# A nanobody against Bacillus holo-[acyl-carrier-protein] synthase

The starting design is a nanobody of 115 residues that lies across a mostly helical surface of Bacillus holo-[acyl-carrier-protein] synthase. Every structure and outcome here comes from computation, and none has been confirmed by experiment.

Target sequence: MGIDIQSINEIESSIEKHGLKFLNKIFTSEEIAYCSNKHKPSQHFAARFSAKEAFLKALGTGIGSGFCLKDVVVLNKDSGEPYLTYCNQVNRVVIEKKLKAFVSLSHSLEYSIAQVILEHDLT

Starting nanobody: QVQLQESGGGLVQAGGSLRLSCAVSGITVSNAVMYWYRQAPGKQRELVAIILKSGEPQYADSAKGRFTISRDNTKNTVYLQMDNLKPEDTAVYYCNANRGLLGYWGQGTQVTVSS

A model of the two together, with the target as the first chain:
């Protein structure tokens, strides 16, 4: 299991200072489009950042080291429920270890939080 | 109350140029990060250009070399100069401002590029 909390103001400050240099390092164009279309974009960016960090924490020491946050992708089902997809080396690890992830997001005025639970997909 | 109003869209032939304007009220454009987005029919809205509070412009790969974002602080207005337009640039173009934790959107202006 992994959990992460992010300051919404810190994420907003990074976007204000660095723009695409920050956004493109962390998020895919699909994630940028989704978050930017929201009433409070920085809140949604912070939640996705938290989910990516929580996933890497759930992988544990030594496995999550050196992975890029952009390779953990947060998408939404039509219901609005968040789920994870993966790119590159992260995707290979998820397939090799037969991992299934469950993610939950929440936020307040100042913080976004994410929890990720990993289990083996035995199906 | 913050308001953004885009103008300058229209029909143009491929290879042509347009200049979009975003007139802003309720906030000062130099105190916000200002964005241009576009949305083609059936596609997700995509980022085209940013101008940071510092005045630094940044561009998506699709816009580099053809589009120029700028601002006029005395008119409180942001511009998107679009050159060498292609049919693929056909979309509704939106101005967006982020100040604090809130995002503000204009109504959009239609750009249509004929072949």
């Amino acid at each position: 299991m992994g959990i992460d909390i992010q300051s919404i103001n810190e994420i907003e400050s990074s976007i204000e200072k660095h723009g695409l240099k920050f956004l493109n390092k962390i998020f895919t164009s699909e994630e940028i489009a989704y978050c930017s279309n929201k009433h409070k974009p920085s809140q949604h960016f912070a939640a996705r950042f938290s989910a990516k960090e929580a996933f890497l924490k759930a992988l544990g020491t030594g496995i999550g080291s050196g992975f890029c946050l952009k390779d953990v992708v947060v998408l939404n089902k039509d219901s609005g429920e968040p789920y994870l997809t993966y790119c590159n080396q992260v995707n290979r690890v998820v397939i090799e270890k037969k991992l299934k992830a469950f993610v939950s997001l929440s936020h307040s005025l100042e913080y976004s939080i994410a929890q990720v639970i990993l289990e083996h997909d035995l199906t | 109350q913050v308001q953004l109003q885009e103008s300058g869209g229209g029909l143009v032939q491929a290879g042509g140029s347009l200049r979009l304007s975003c007139a802003v009220s309720g906030i000062t454009v130099s105190n916000a990060v200002m964005y241009w987005y576009r949305q083609a029919p059936g596609k997700q809205r995509e980022l085209v250009a940013i101008i940071l509070k510092s005045g630094e412009p940044q561009y998506a790969d699709s816009a580099k070399g053809r589009f120029t974002i700028s601002r006029d602080n005395t008119k409180n207005t942001v511009y998107l100069q679009m050159d060498n337009l292609k049919p693929e640039d056909t979309a509704v173009y939106y101005c967006n401002a982020n100040r604090g934790l809130l995002g503000y959107w204009g109504q959009g202006t239609q750009v249509t590029v004929s072949s």

Numbering runs sequentially along each chain, without an antibody numbering scheme. In the nanobody's CDR2 loop, Lys53 and Glu56 form salt bridges with target Glu16 and Lys21, while Gln58 hydrogen-bonds to the backbone of target His18 and Leu20. Binder Leu47 and Ile50 cover that leucine, and CDR1's Val33 rests against target Glu16. CDR3 reaches target Ile8, Glu12, His39 and Lys40. Framework residues Tyr37, Arg45 and Trp105 meet target Ser36 and Asn37.

Each variant carries replacements in the nanobody and is compared with the parent, the best design so far.

## CDR2 and the CDR3 backbone

True or false: Leu52→Arg + Gly103→Phe strengthens binding to the target.

Result: False; predicted binding gets much weaker. In the parent, Leu52 skims the target from Ile15 to Gly19, and Gly103 makes a backbone-to-backbone hydrogen bond with target His39. The variant has no reliable pose. Added bulk at either site could be responsible.

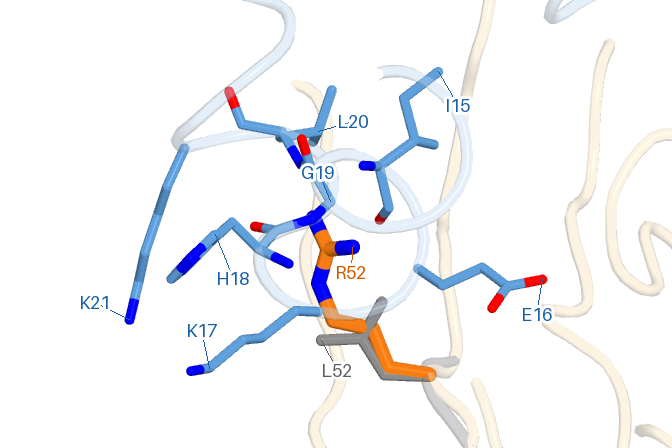
Leu52→Arg, laid onto the parent's pose near target Ile15 to Lys21, with the old side chain gray, the new one orange and target residues blue. The close-ups each come from a single predicted structure, whose polar contacts are dashed; some don't hold up in repeat predictions, and the text doesn't count them.

What does Leu52→Phe + Leu102→Val do to the strength of the complex?

Result: It weakens it greatly in the prediction. Leu102 normally lies against target His39 and Lys40, and valine has less reach, while phenylalanine needs more room at position 52. Without a dependable pose, neither effect can be traced.

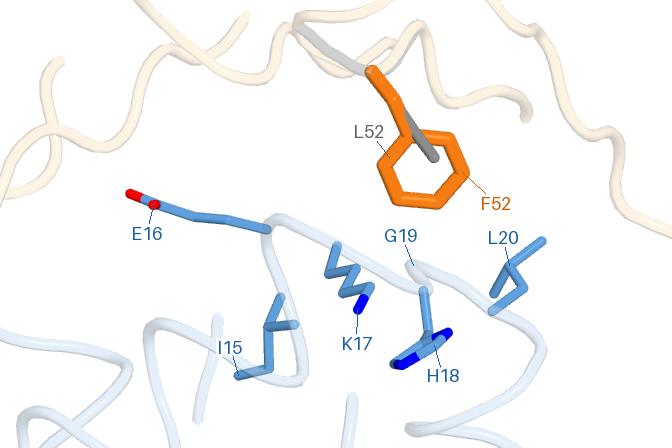
Leu52→Phe, laid onto the parent's pose beside target Ile15 to Leu20.

In terms of binding, is Gly103→Thr an improvement or a regression over the parent?

Result: Neither; it is predicted to perform on par. The backbone hydrogen bond to target His39 disappears, and threonine only grazes His39 and Pro41. That bond appears dispensable here.

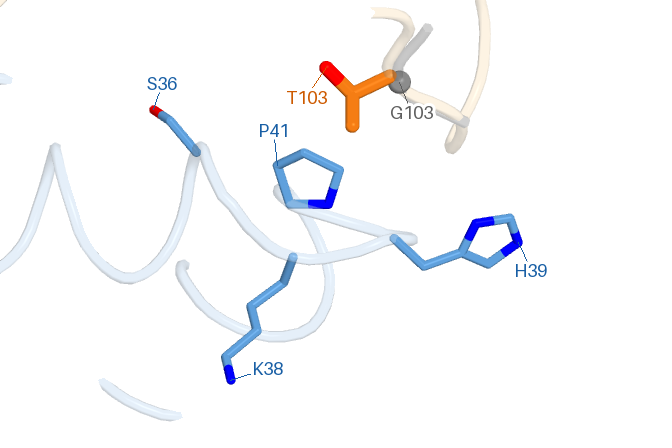
Gly103→Thr with target Ser36, Lys38, His39 and Pro41.

True or false: Gln58→His + Arg99→Lys + Leu102→Ile tightens the complex.

Result: False; binding is expected to fall sharply, and the pose becomes uncertain. Arg99 hardly meets target Glu12, and isoleucine keeps position 102 hydrophobic. Gln58 seems to have the most to lose, since a rigid histidine may not reproduce its hydrogen bonds to the target backbone, but it is not tested alone here.

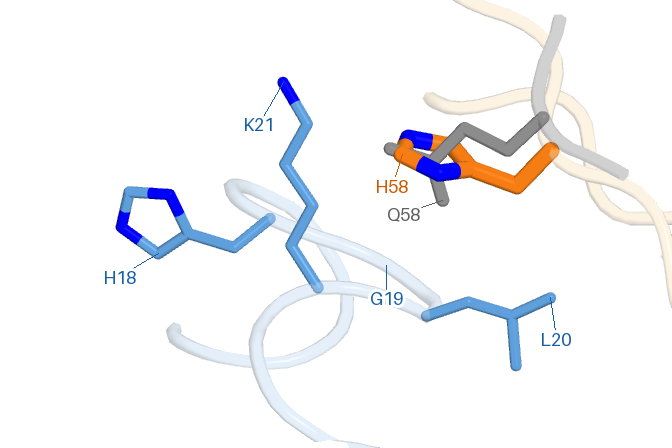
Gln58→His beside target His18, Gly19, Leu20 and Lys21.

What does Tyr59→Trp do to binding?

Result: Nothing notable in the prediction. Both rings merely brush target Leu20. Binder Ile50 gains contact with target Gly19, to no evident benefit, and the starting design remains the parent.

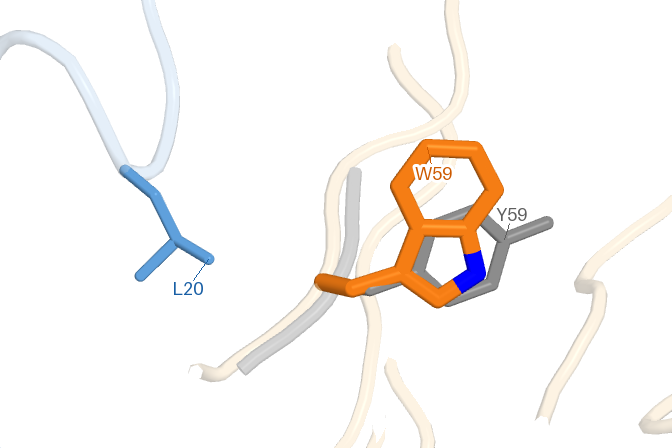
Tyr59→Trp near target Leu20.

## The CDR3 tip and its neighbours

Is Tyr35→Ser + Asn98→Pro + Leu101→Arg an improvement or a regression?

Result: A large predicted regression, with no trustworthy pose. Tyr35 and Asn98 lightly touch target Ile15 and Pro41, respectively. Leu101 sits against target Ile8 and Glu12 and bonds to the glutamate through its backbone. Arginine might seem a match for that acid, but any effect it has is mixed with the loss of a ring and with proline's restriction of the loop.

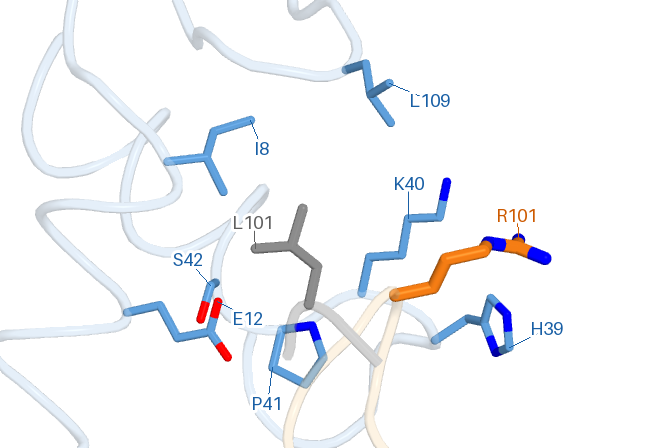
Leu101→Arg, laid onto the parent's pose among target Ile8, Glu12 and His39 to Ser42.

True or false: Leu101→Gly strengthens binding.

Result: True; predicted binding improves greatly, and this variant becomes the parent. The side-chain contacts with target Ile8 and Glu12 vanish, while the backbone hydrogen bond to Glu12 stays. Lost contacts alone do not explain a gain. Glycine may relieve crowding or let the loop turn more comfortably.

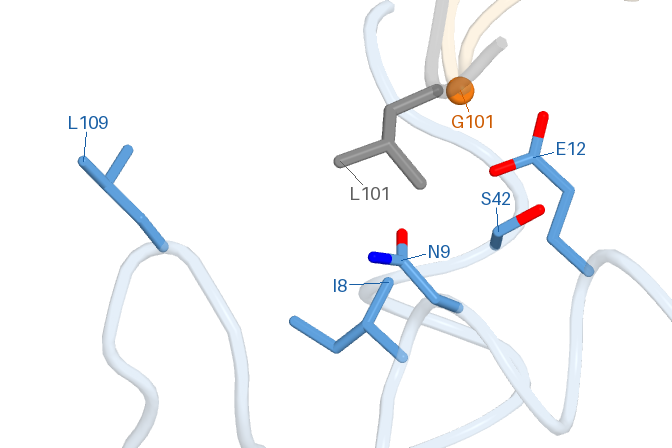
Leu101→Gly near target Ile8, Asn9, Glu12, Ser42 and Leu109.

What does Ile50→Leu + Gly101→Met + Gly103→Asn do to the strength of the complex?

Result: It weakens it in the prediction. Met101 reaches target Ile8 and Lys40. Asn103 hydrogen-bonds to the backbone of target Ser36 and Lys38 and meets Pro41. However, both glycines' backbone bonds go, and Leu50 keeps target Leu20 but misses Gly19. Binder Leu102 also leaves target His39 and Lys40, and Lys53 stops packing against target Glu16. The new contacts appear to come at the expense of the existing fit.

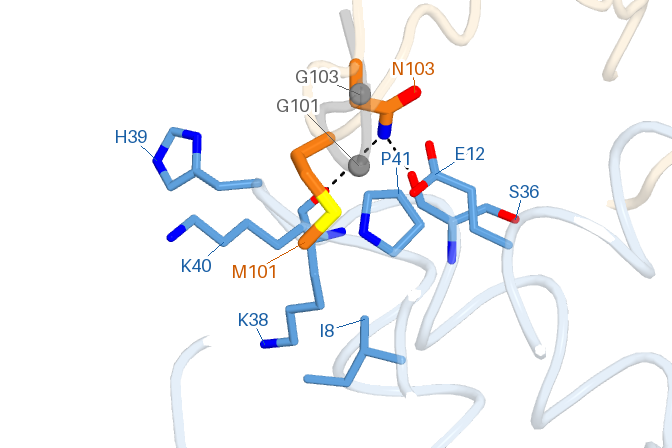
Gly101→Met + Gly103→Asn with target Ile8, Glu12, Ser36 and Lys38 to Pro41.

In terms of binding, is Tyr35→Asn + Leu52→His + Gly100→Val a step forward or back?

Result: A long step back in the prediction, leaving no settled pose. Two light contacts around target Ile15 pass to polar side chains. Gly100, whose backbone bonds to target Glu12, becomes a branched residue that could stiffen the turn. Any of the three may contribute.

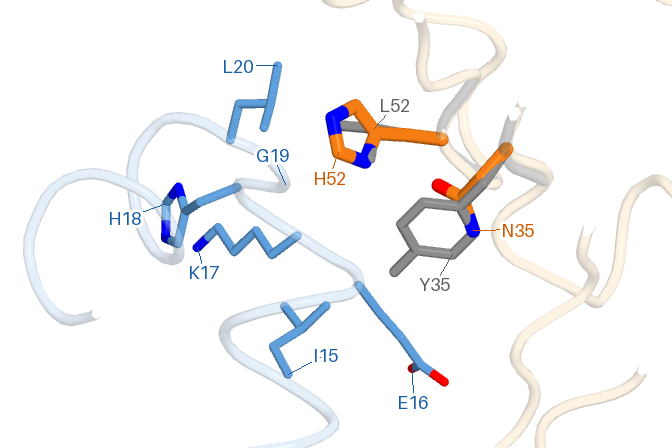
Leu52→His + Tyr35→Asn, laid onto the parent's pose along target Ile15 to Leu20.

## CDR1, CDR2 and the surface around target Leu20

True or false: Tyr35→Trp + Lys53→Glu improves binding.

Result: False; computed binding gets weaker. Tyrosine only skirts target Ile15, whereas tryptophan reaches target Leu23. Meanwhile, Glu53 swaps the salt bridge with target Glu16 for two negative charges close together. Repulsion is the likelier cause, though the replacements are not separated.

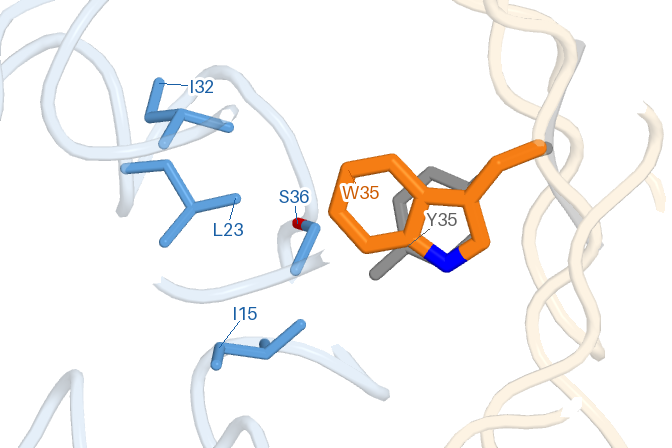
Tyr35→Trp with target Ile15, Leu23, Ile32 and Ser36.

What does Ile50→Leu + Gln58→Leu do to the complex?

Result: It is predicted to weaken it severely, and no clear pose emerges. Both original residues cover target Gly19 and Leu20. Leucine might suit that nonpolar surface, but its side chain cannot make the hydrogen bonds of Gln58.

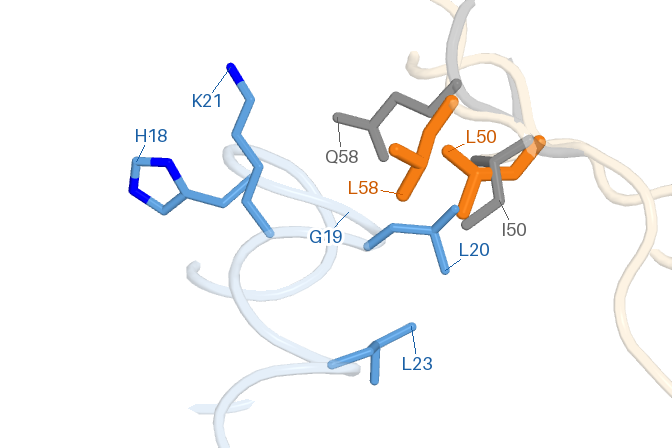
Gln58→Leu + Ile50→Leu, laid onto the parent's pose near target His18 to Lys21 and Leu23.

Is Tyr59→Leu + Arg99→Tyr an improvement or a regression over the parent?

Result: A predicted improvement, and both replacements carry forward. Position 59 still only grazes target Leu20, and Tyr99 gives up arginine's faint touch on target Glu12 without finding a stable partner. The contacts do not account for the gain.

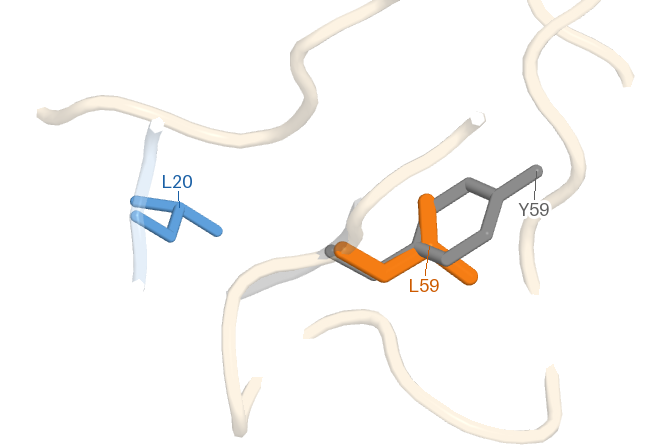
Tyr59→Leu beside target Leu20.

True or false: Leu52→Gln + Glu56→Asp + Gly103→Phe strengthens binding.

Result: False; modelled binding drops steeply, with no reliable pose. Glutamine makes position 52 polar, the shorter aspartate may fall short of target Lys21, and phenylalanine adds bulk where glycine bonds to target His39. Their shares of the loss are unknown.

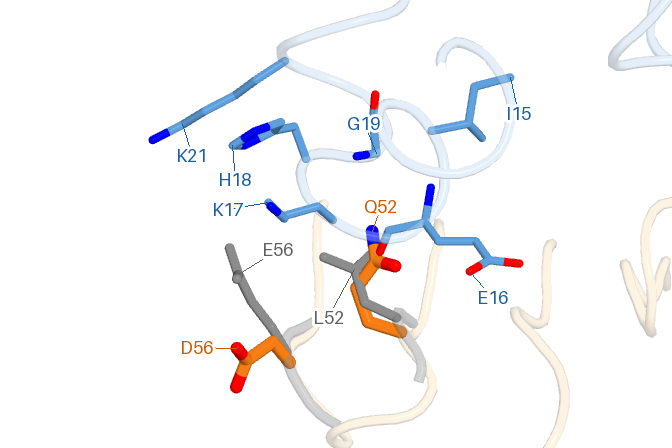
Leu52→Gln + Glu56→Asp with target Ile15 to Gly19 and Lys21.

## Around target Glu12 and Pro41, and along CDR2

What does Tyr35→Phe + Asn98→Leu + Gly100→Asn do to the strength of the complex?

Result: It strengthens it in the prediction, making this the new parent. Asn98 scarcely reaches target Pro41, whereas Leu98 nestles against both Pro41 and Glu12. Phe35 lightly touches target Ile15 and Leu23. Asn100 only brushes target Glu12, as Gly100 does by this stage, and framework Gln44 gains a hydrogen bond to target Ser29. Leucine's packing is a plausible contributor, but the gain belongs to the three together.

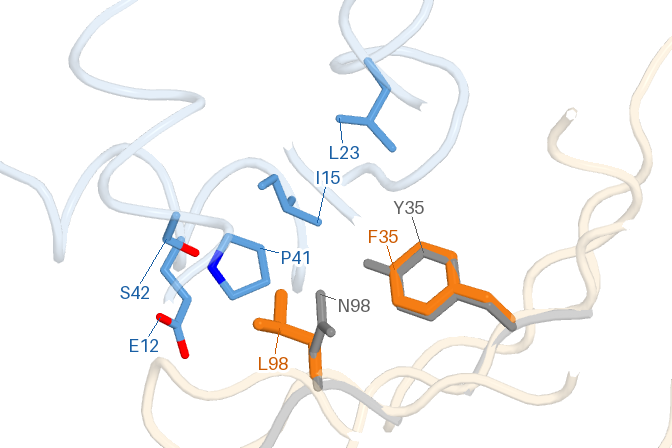
Asn98→Leu + Tyr35→Phe with target Glu12, Ile15, Leu23, Pro41 and Ser42.

In terms of binding, is Asn100→His an improvement or a regression?

Result: Neither; the prediction is about level, so asparagine stays. Both residues make only glancing contact with target Glu12, which suggests that this side chain does little at the interface.

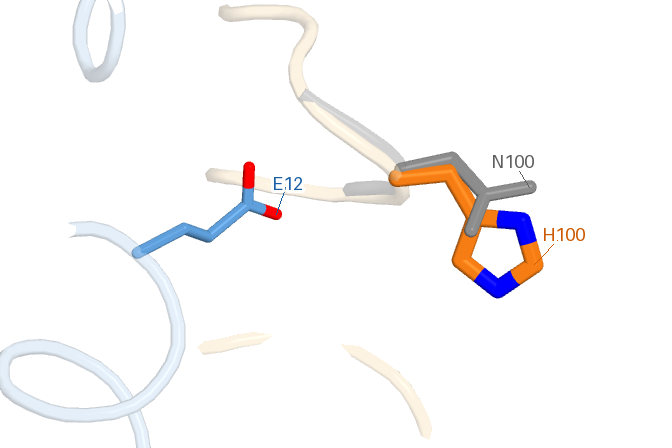
Asn100→His next to target Glu12.

True or false: Leu59→Tyr + Leu102→Val strengthens binding.

Result: False; predicted binding is essentially unchanged, and the parent stands. Position 59 remains marginal to target Leu20. Val102 keeps target His39 but loses Lys40, and binder Leu98 slips off target Glu12. Valine's acceptability here casts suspicion on Phe52 in the earlier pairing, although that parent was different.

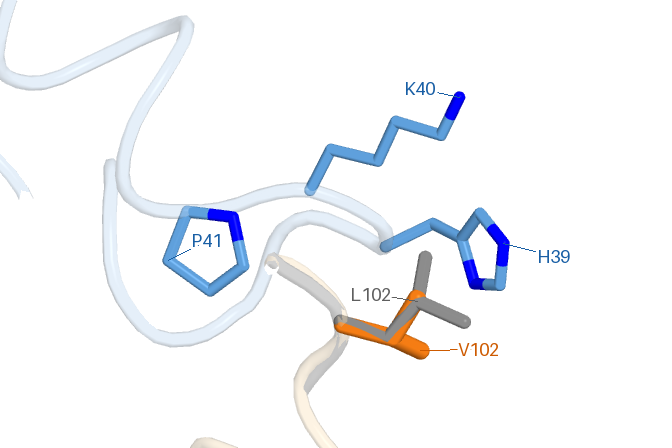
Leu102→Val with target His39, Lys40 and Pro41.

What does Leu52→Trp + Leu98→Phe + Gly101→Glu do to binding?

Result: It is expected to weaken it greatly, and the pose is again unresolved. Large rings replace leucines beside target Ile15 to Gly19 and against target Glu12 and Pro41. An acid also enters where the backbone bonds to Glu12. Crowding and repulsion are both possible.

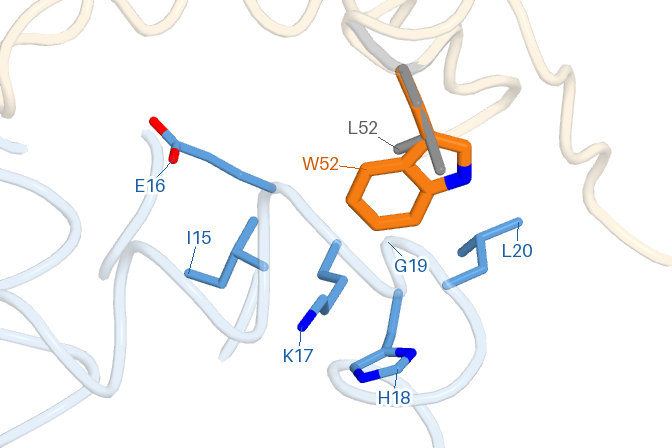
Leu52→Trp, laid onto the parent's pose along target Ile15 to Leu20.

Is Gln58→Leu on its own an improvement or a regression?

Result: A large predicted regression, with no credible pose. This time the replacement is isolated. Leucine is close to glutamine in size but lacks its amide, so the hydrogen bonds to the backbone of target His18 and Leu20 probably anchor CDR2. The earlier histidine variant fits that reading.

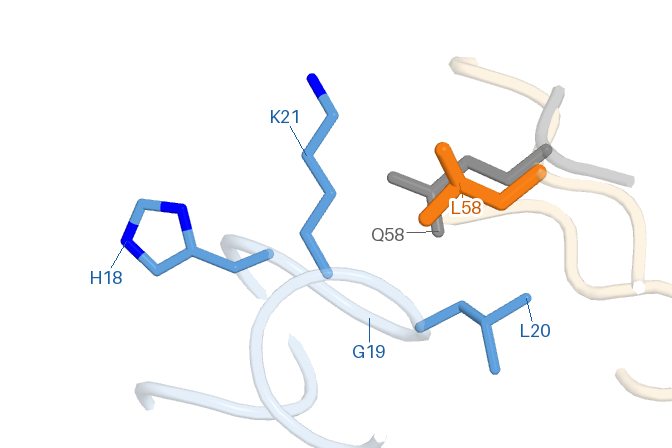
Gln58→Leu beside target His18, Gly19, Leu20 and Lys21.

True or false: Leu98→Phe strengthens binding to the target.

Result: False; predicted binding gets weaker. Phenylalanine keeps target Glu12 and Pro41 and adds Ile15 and Glu16, so lost contacts are not the explanation. The rigid ring may fit this space less comfortably than leucine.

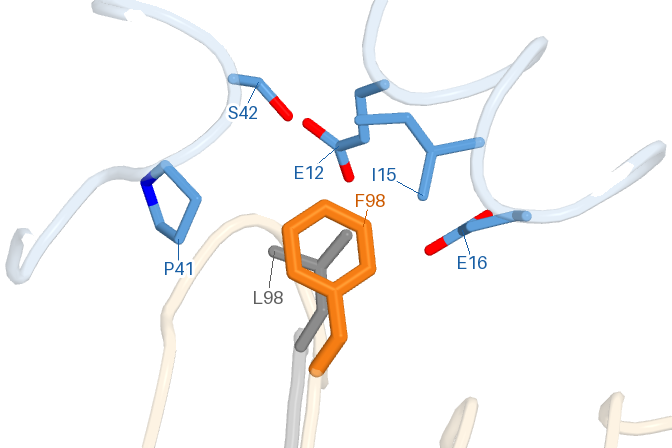
Leu98→Phe with target Glu12, Ile15, Glu16, Pro41 and Ser42.

## The assembled interface

The best design carries Tyr35→Phe + Tyr59→Leu + Asn98→Leu + Arg99→Tyr + Gly100→Asn + Leu101→Gly. It is predicted to bind far better than the starting design, and its modelled interface is well defined.

Final nanobody: QVQLQESGGGLVQAGGSLRLSCAVSGITVSNAVMFWYRQAPGKQRELVAIILKSGEPQLADSAKGRFTISRDNTKNTVYLQMDNLKPEDTAVYYCNALYNGLGYWGQGTQVTVSS

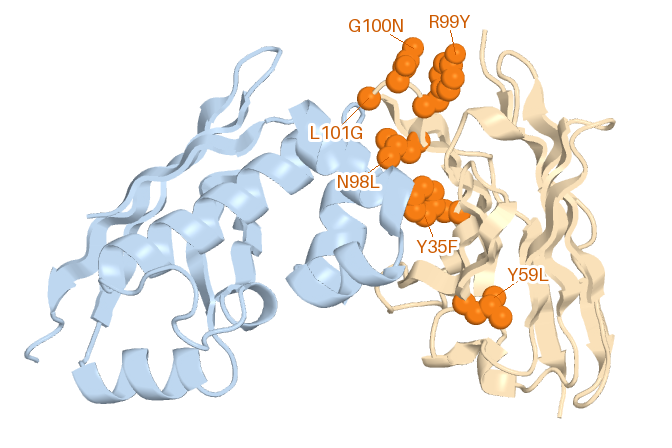
The whole final complex, with the target pale blue, the binder pale orange and the side chains that differ from the start as orange spheres.

In CDR2, the predictions favor glutamine at binder position 58, bonding to the backbone of target His18 and Leu20, with Leu47 and Ile50 covering Leu20. They also favor a positive Lys53 facing target Glu16. Leu52 is safest left alone: every variant that alters it fares much worse, though always alongside other replacements.

In CDR3, they favor glycine at 101, bonding to target Glu12 through its backbone, and a medium aliphatic side chain at 98 against target Glu12 and Pro41. Leucine or valine at 102 can cover target His39. Positions 59 and 100 accept some variety, and 103 tolerates threonine. Framework Tyr37, Gln44, Arg45 and Trp105 are never varied, but they supply modelled hydrogen bonds to target Ser29, Ser36 and Asn37.

The predictions argue against removing the amide at 58, placing an acid opposite target Glu16, putting a large side chain at 101 or fitting phenylalanine at 98. On this surface, they favor well-placed hydrogen bonds and a comfortable fit over extra contact.